The target is a HicB-like antitoxin of toxin-antitoxin system domain-containing protein from Hyphomicrobiales.

Target sequence: MEYTYQAKLESDPDGGFIVTFPDVPEAITAGENRAEALENAVEALGLALRSYPMRGLPLPMPQQYKDLVEVTVDAWNALKLAVVEAFNEANITKTELAHRLGKKETEARRILDPNYPTKLQTLEQALSVLGKQVVITIKDAA

Starting minibinder sequence: MKLLAKVIKIKGKIFLVFYNREEMTPEDFEEAHKLAIEAVKKKAPASIYKDEKTGEVIIEYEPR

A model of the two together, with the target as the first chain:
Amino acid sequence: MEYTYQAKLESDPDGGFIVTFPDVPEAITAGENRAEALENAVEALGLALRSYPMRGLPLPMPQQYKDLVEVTVDAWNALKLAVVEAFNEANITKTELAHRLGKKETEARRILDPNYPTKLQTLEQALSVLGKQVVITIKDAA
Amino acid sequence: MKLLAKVIKIKGKIFLVFYNREEMTPEDFEEAHKLAIEAVKKKAPASIYKDEKTGEVIIEYEPR
Repeated sequence: MEYTYQAKLESDPDGGFIVTFPDVPEAITAGENRAEALENAVEALGLALRSYPMRGLPLPMPQQYKDLVEVTVDAWNALKLAVVEAFNEANITKTELAHRLGKKETEARRILDPNYPTKLQTLEQALSVLGKQVVITIKDAA
Repeated sequence: MKLLAKVIKIKGKIFLVFYNREEMTPEDFEEAHKLAIEAVKKKAPASIYKDEKTGEVIIEYEPR
């Protein structure tokens, strides 16, 4: 699973850029230059995508567009979103997730809270007990 | 006044946050989105509301 969406960068006469996402309209940001705008776009995308599970909604389906830039969320957001999606697919209770992890139910609630800053190791453990294996791929930056 | 969205600044970076997204009509969302883009271009924190009496979507920029 890869959390990648295409972004539109529009330059500003003052030399900055605004970033929007056709498939994730909640994600909007800007930067003083292209590199900063794309860096902020990663953060804005992660924030916007986490709002979908908070609302009980599936993530938007990425579409393909001409001349747009691909933006992928950071590793933390990718693992957090994957945990929430895997939990929903498993159709188990939060109590059962906690039991599989050997943790209290309050800790399972935090792990499933899209905005709680769960440590990466804990997110990986949650994916494991939900039957998911994490595979990391490193690509050249676009 | 019903809060639809805020354009906020976190550590000098500007972001959009929506409130009550599920209750917005497509028209209200489209208008709020347009206003948010303007605020983001200005790097100006703001709140976007629906005036339930008039049906208008309005933006209020933060002072300073």

All structures and binding outcomes here are computed predictions, not measurements.

The first trial changes the binder's Phe15 to His and Glu22 to Leu. Phe15, on the second strand, rests against the target's helix at Glu43 and Ala44, while Glu22, in a loop, forms a salt bridge with target Arg55. The modelled interface deteriorates, and the binder cannot be placed reliably. Losing a hydrophobic ring, a charge pair or both could be responsible.

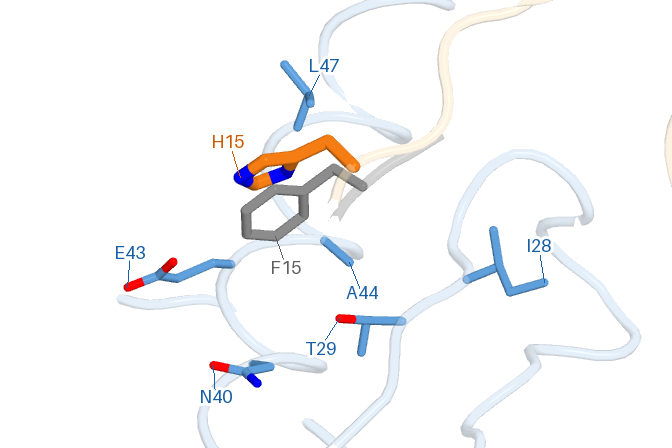
Phe15 to His, with the old side chain in gray, the new one in orange, and target residues including Glu43 and Ala44 in blue. Here and below, any dashes link polar atoms that lie close in one sampled model; the text goes by what most predictions agree on, which may be fewer bonds.

Again from the starting design, Leu16 goes to Arg and His33 to Tyr. Both touch target Ile28, and His33, on the binder's helix, also meets Pro25 and hydrogen bonds to its backbone. The modelled interaction gets much stronger, making this the best design so far. Tyr33 covers Pro25 and Ile28 without the hydrogen bond, and Arg16 lies against target Leu47. The binder shifts: its Lys11 pairs with target Glu43, and the backbone hydrogen bond to target Thr29 passes from Ile14 to Lys13. The larger ring or the new seating may explain the gain.

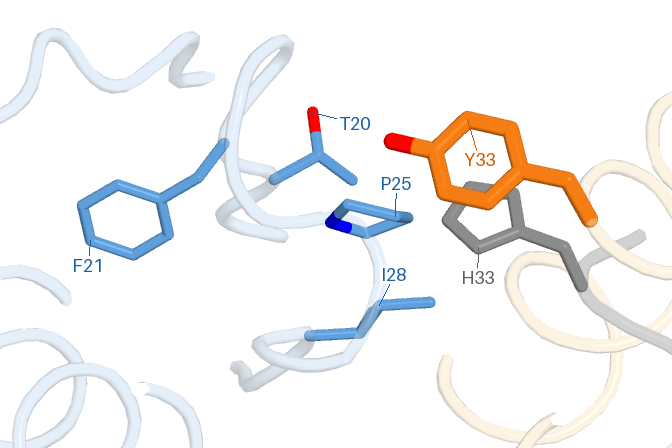
His33 to Tyr, beside target Thr20, Phe21, Pro25 and Ile28.

On that background come Lys13 to Gln and Arg16 to Thr. Besides bonding to Thr29, the loop residue Lys13 touches target Ala30 and pairs with Glu32; Arg16 leans on Leu47. The modelled interface improves, and both substitutions are kept. Gln13 touches target Glu36 and hydrogen bonds to Asn40, while Thr16 makes a backbone-to-backbone hydrogen bond with Ile28. The binder moves again, restoring Ile14's bond to Thr29 and giving up Lys11's salt bridge. Threonine is well suited to strands, so pairing with the target's strand may contribute.

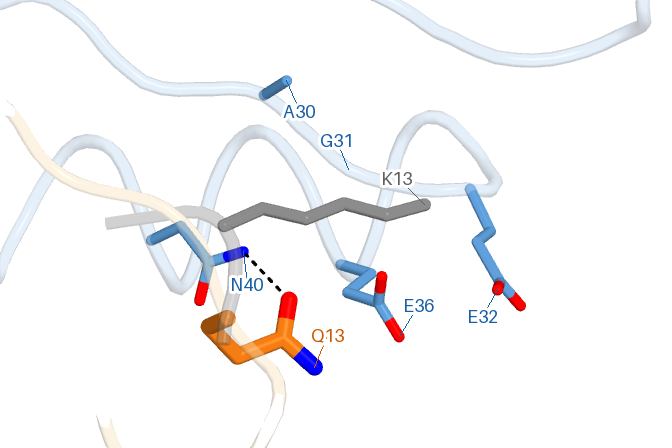
Lys13 to Gln, with target residues including Ala30, Glu32, Glu36 and Asn40.

Next, Gln13 to Tyr and Thr16 to Met replace the binder residues that hydrogen bond to target Asn40 and Ile28. The modelled interaction becomes far weaker. No dependable binding arrangement emerges, so there are no contacts to explain why, though both new side chains need more room.

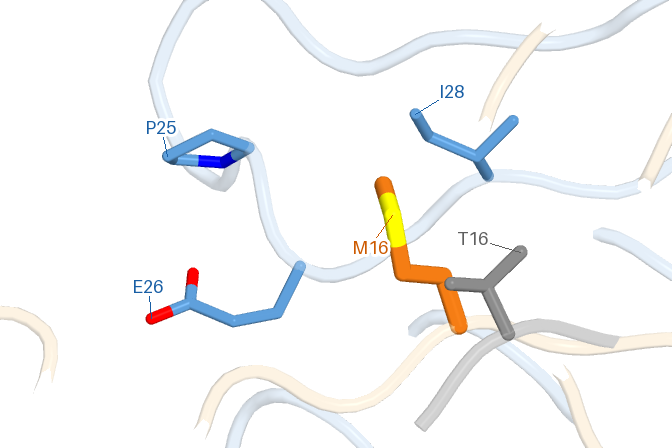
Thr16 to Met, near target Pro25, Glu26 and Ile28.

Another trial combines Gln13 to Lys with Phe15 to Pro. In the best design so far, Gln13 meets target Glu36 and Asn40, and Phe15 sits among Thr29, Asn40, Glu43 and Ala44. The modelled interface deteriorates sharply. Lys13 still hydrogen bonds to Asn40, but Pro15 only grazes the target, and neighboring Ile14 loses its bond to Thr29. Proline is the likelier cause, since it removes the aromatic ring and tends to disrupt strands.

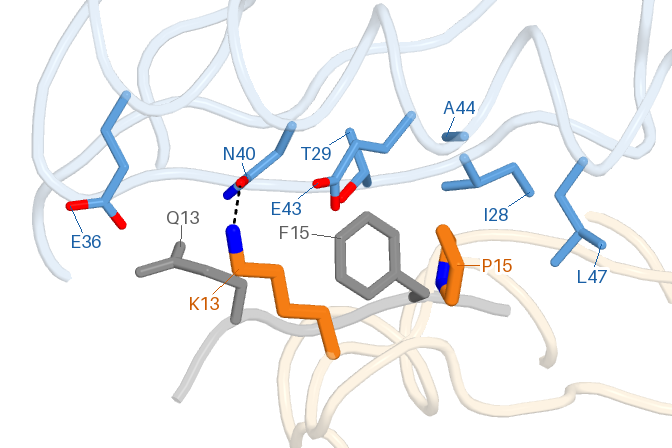
Phe15 to Pro and Gln13 to Lys, with target residues including Thr29, Glu36, Asn40 and Ala44.

Gln13 to Arg is then paired with Thr16 to Met, again altering the partners of target Asn40 and Ile28. The result is a much weaker modelled interaction. The new contacts look attractive: Arg13 forms salt bridges with target Glu39 and Glu43 and bonds to Asn40, and Met16 keeps the backbone bond to Ile28. However, binder Phe15 loses touch with Asn40, and Phe18 with Ile28. That packing may matter more than added charge pairs, although the contacts do not clearly account for so large a drop.

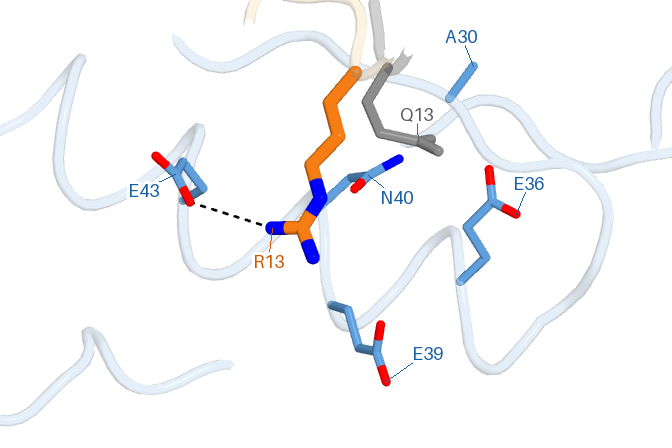
Gln13 to Arg, with target residues including Glu39, Asn40 and Glu43.

The next substitutions are Phe15 to Ile and Tyr33 to Gln. Phe15 spans target Thr29 and the helix around Ala44, while Tyr33 covers Pro25 and Ile28. The modelled interface deteriorates badly. Ile15 contacts only Leu47, and Gln33 hydrogen bonds to the backbone of Pro25 but lacks the tyrosine's packing. Broad rings seem to cover these surfaces better, though their separate contributions are unknown.

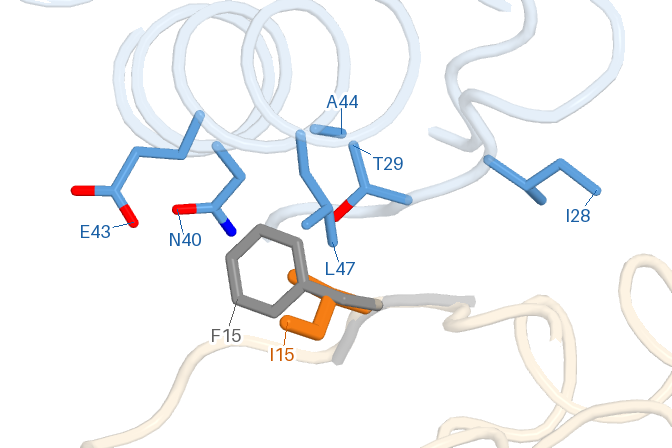
Phe15 to Ile, among target residues including Thr29, Ala44 and Leu47.

Phe15 to His returns, now with Thr16 to Phe, changing both the ring beside target Ala44 and the strand residue paired with Ile28. The modelled interaction weakens greatly, and the binder's position becomes uncertain. Both variants containing His15 have lost ground, which hints that a smaller, more polar ring fits poorly, but each carries a second substitution.

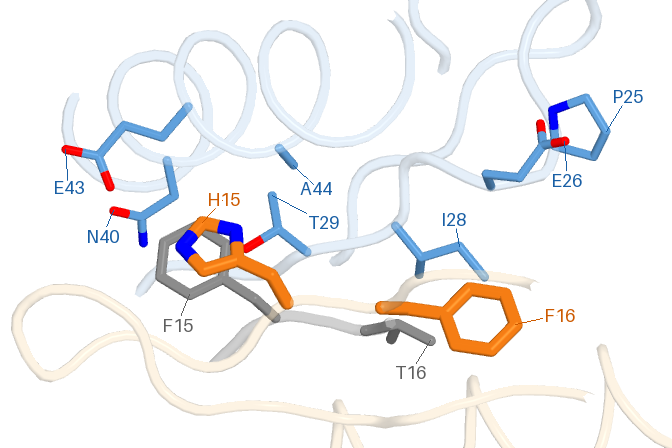
Phe15 to His and Thr16 to Phe, with target residues including Ile28, Thr29, Glu43 and Ala44.

On the same strand, a trial makes Ile14 to Leu and Phe15 to Asp. Ile14 bonds through its backbone to target Thr29, and Phe15's neighbors include target Glu43. There is a large deterioration in the modelled interface. Leu14 keeps the bond, but Asp15, while touching Leu47, brings a negative charge close to Glu43. The hydrogen bonds from Gln13 to the Asn40 side chain and from Thr16 to Ile28 disappear. Charge repulsion and the missing ring are plausible causes.

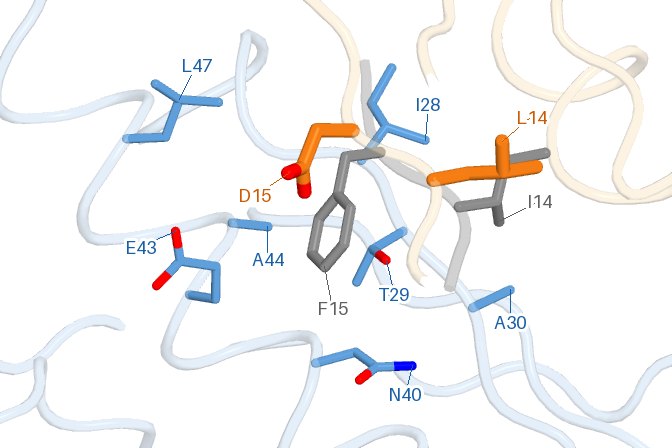
Phe15 to Asp and Ile14 to Leu, with target residues including Thr29, Glu43 and Leu47.

Further along the strand come Thr16 to Arg and Val17 to Ile. Thr16 pairs with target Ile28, whereas Val17 only brushes Leu47. The modelled interface improves greatly, and this becomes the best design so far. Arg16 lies against Leu47, despite the nearby positive charge of target Arg50, and Ile17 settles on Glu26 and Ile28. Binder Lys11 regains its salt bridge with Glu43, and Gln13 leaves Asn40 to touch Ala30 and bond through its backbone to Thr29. The strand appears to slip by about one residue, much as it did with Arg16 before. Arginine may favor this seating, with isoleucine adding hydrophobic contact, but neither is tested alone.

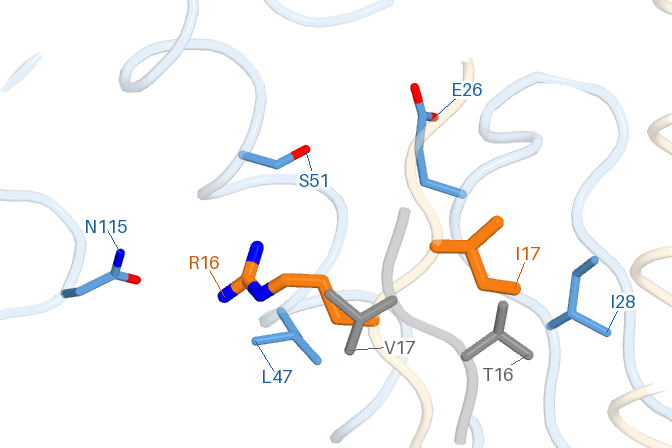
Thr16 to Arg and Val17 to Ile, with target residues including Glu26, Ile28 and Leu47.

From this new design, Lys11 goes to Gln and Phe29 to Ala. Lys11, on the binder's first strand, pairs with target Glu43, and Phe29, on its helix, rests on Pro25. The modelled interaction gets much weaker. Neither replacement holds a lasting contact with the target, suggesting that the salt bridge, the ring against proline, or both are important.

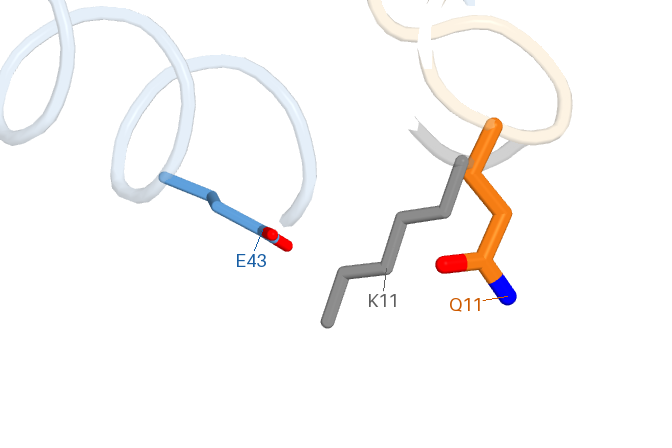
Lys11 to Gln, shown with target Glu43.

Arg16 to Met and Ile17 to Tyr follow. Arg16 contacts target Leu47, and Ile17 contacts Glu26 and Ile28. The modelled interface deteriorates severely, leaving no trustworthy placement of the binder. Tyrosine may be too bulky for isoleucine's spot, or methionine may fail to support the shifted strand, but there are no contacts to decide between these ideas.

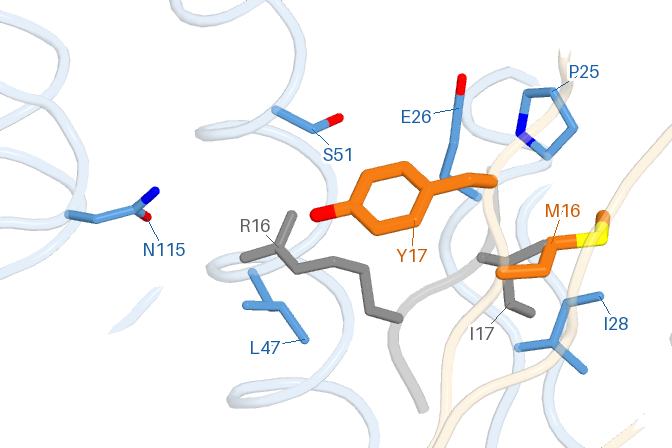
Arg16 to Met and Ile17 to Tyr, with the variant laid onto the earlier design's pose near target Glu26, Ile28 and Leu47.

Another trial takes Ile14 to Arg and Val40 to Met. Binder Ile14 now sits against target Asn40 and Glu43, while Val40, on the binder's helix, nestles among target Ile18, Ile28 and Thr29. The modelled interaction is far weaker, and the prediction settles on no clear arrangement. Both substitutions exchange compact, branched side chains for long, flexible ones, which may fit these sites less well.

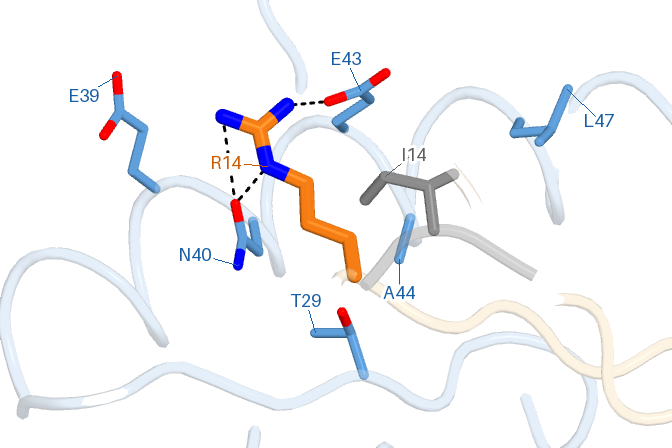
Ile14 to Arg, with target residues including Glu39, Asn40 and Glu43.

Within the binder's helix, Tyr33 to Met and Val40 to Trp alter the residues covering target Pro25 and Ile28 and the adjoining Ile18 and Thr29. The modelled interface deteriorates markedly, again without a reliable binding position. Tryptophan could crowd the space that valine fills, and methionine lacks tyrosine's flat face.

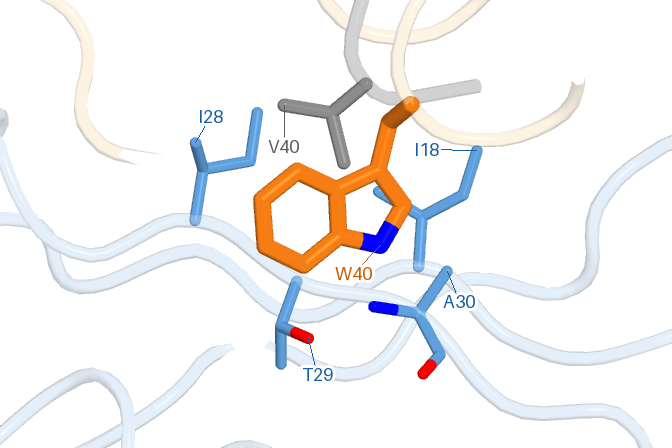
Val40 to Trp, beside target Ile18, Ile28, Thr29 and Ala30.

Next are Arg16 to Trp, at the contact with target Leu47, and Tyr33 to Arg, at the contact with Pro25 and Ile28. The modelled interaction weakens substantially. Arg33 touches Pro25 and bonds to its backbone but leaves Ile28, while Trp16 moves onto Glu26 and Ile28. The binder slides toward its earlier seating, with Gln13 back on Asn40 and Lys11's salt bridge broken. This fits the idea that Arg16 supports the shifted strand, although losing Tyr33 may also be costly.

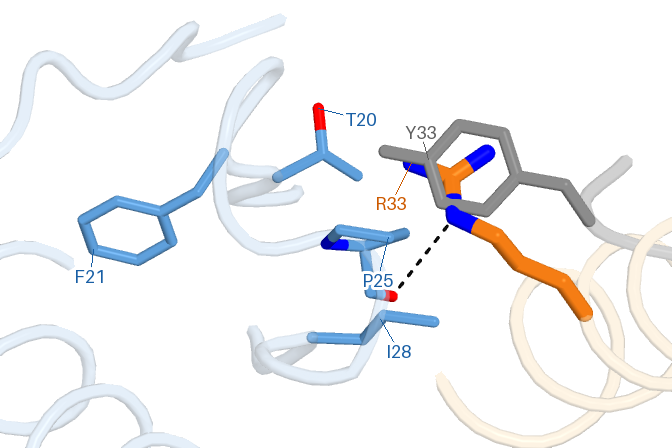
Tyr33 to Arg, near target Thr20, Phe21, Pro25 and Ile28.

On the second strand, a trial makes Ile14 to Val and Tyr19 to Val. Ile14 touches target Asn40 and Glu43; Tyr19 lies against Pro25 and Glu26 and hydrogen bonds to the Pro25 backbone. The modelled interface deteriorates a great deal. Val14 retains the same partners, but Val19 makes only glancing contact with Glu26 and Arg55. That points to the loss of tyrosine's reach and hydrogen bond as the more likely cause.

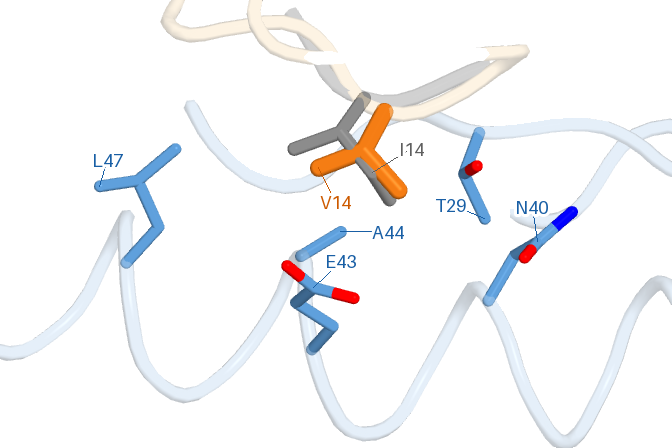
Ile14 to Val, with target residues including Asn40, Glu43 and Ala44.

On the first strand, Ile10 goes to Thr and Lys11 to Ile. Ile10 just skims target Leu47, and Lys11 supplies the salt bridge to Glu43. The modelled interaction gets far weaker. The binder shifts so that Thr10 hydrogen bonds to target Glu10 and touches Thr20, while Ile11 finds no stable partner and Ile14 leaves Asn40. Both trials that replace Lys11 fare poorly, consistent with a useful salt bridge, though neither isolates it.

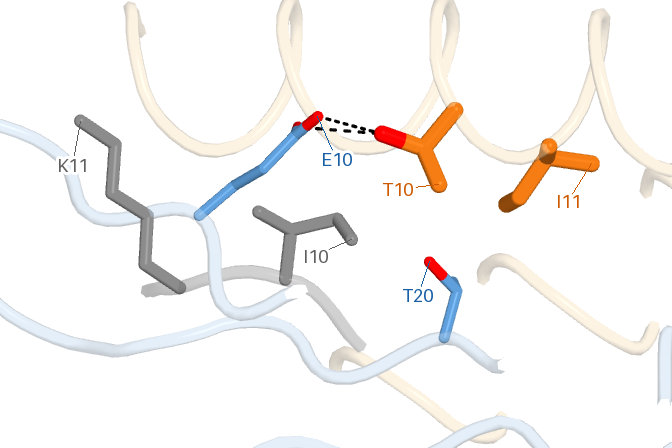
Ile10 to Thr and Lys11 to Ile, with the old binder laid onto the new pose beside target Glu10 and Thr20.

The best design overall comes from the trial combining Thr16 to Arg with Val17 to Ile. Relative to the start, it carries Lys13 to Gln, Leu16 to Arg, Val17 to Ile and His33 to Tyr. Its modelled interaction is much stronger, and its interface is predicted with confidence.

Final sequence: MKLLAKVIKIKGQIFRIFYNREEMTPEDFEEAYKLAIEAVKKKAPASIYKDEKTGEVIIEYEPR

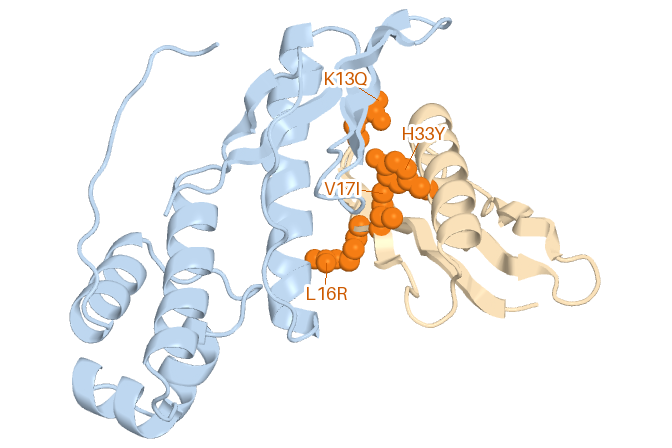
The whole final complex, with the target in pale blue, the binder in pale orange, and side chains that differ from the start as orange spheres.

Against this target, the predictions favor a binder that covers the hydrophobic surface formed by Pro25, Ile28 and Ile18. Aromatic rings at binder positions 19, 29 and 33 gather around Pro25, with Tyr19 also bonding to its backbone. Branched hydrophobic side chains at 17, 37 and 40 surround Ile28, and Val40 and Lys41 reach Ile18.

Along the target's helix, they favor a positive charge at binder position 11 for Glu43, a compact hydrophobic residue at 14 against Asn40 and Glu43, and arginine at 16 against Leu47. Gln13 ties the adjoining loop to target Thr29 through its backbone. Because the substitutions come in pairs, these preferences are best read as a set.

The predictions argue against stripping away the rings around Pro25, enlarging Val40, removing Lys11's charge, or putting methionine or an aromatic residue at 16. In the seating where Phe15 faces the target, they also disfavor replacing it with His, Ile, Pro or Asp. New salt bridges and hydrogen bonds do not reliably make up for lost packing, and since the binder's strand can slip, each side chain needs to be judged in the position it ends up occupying.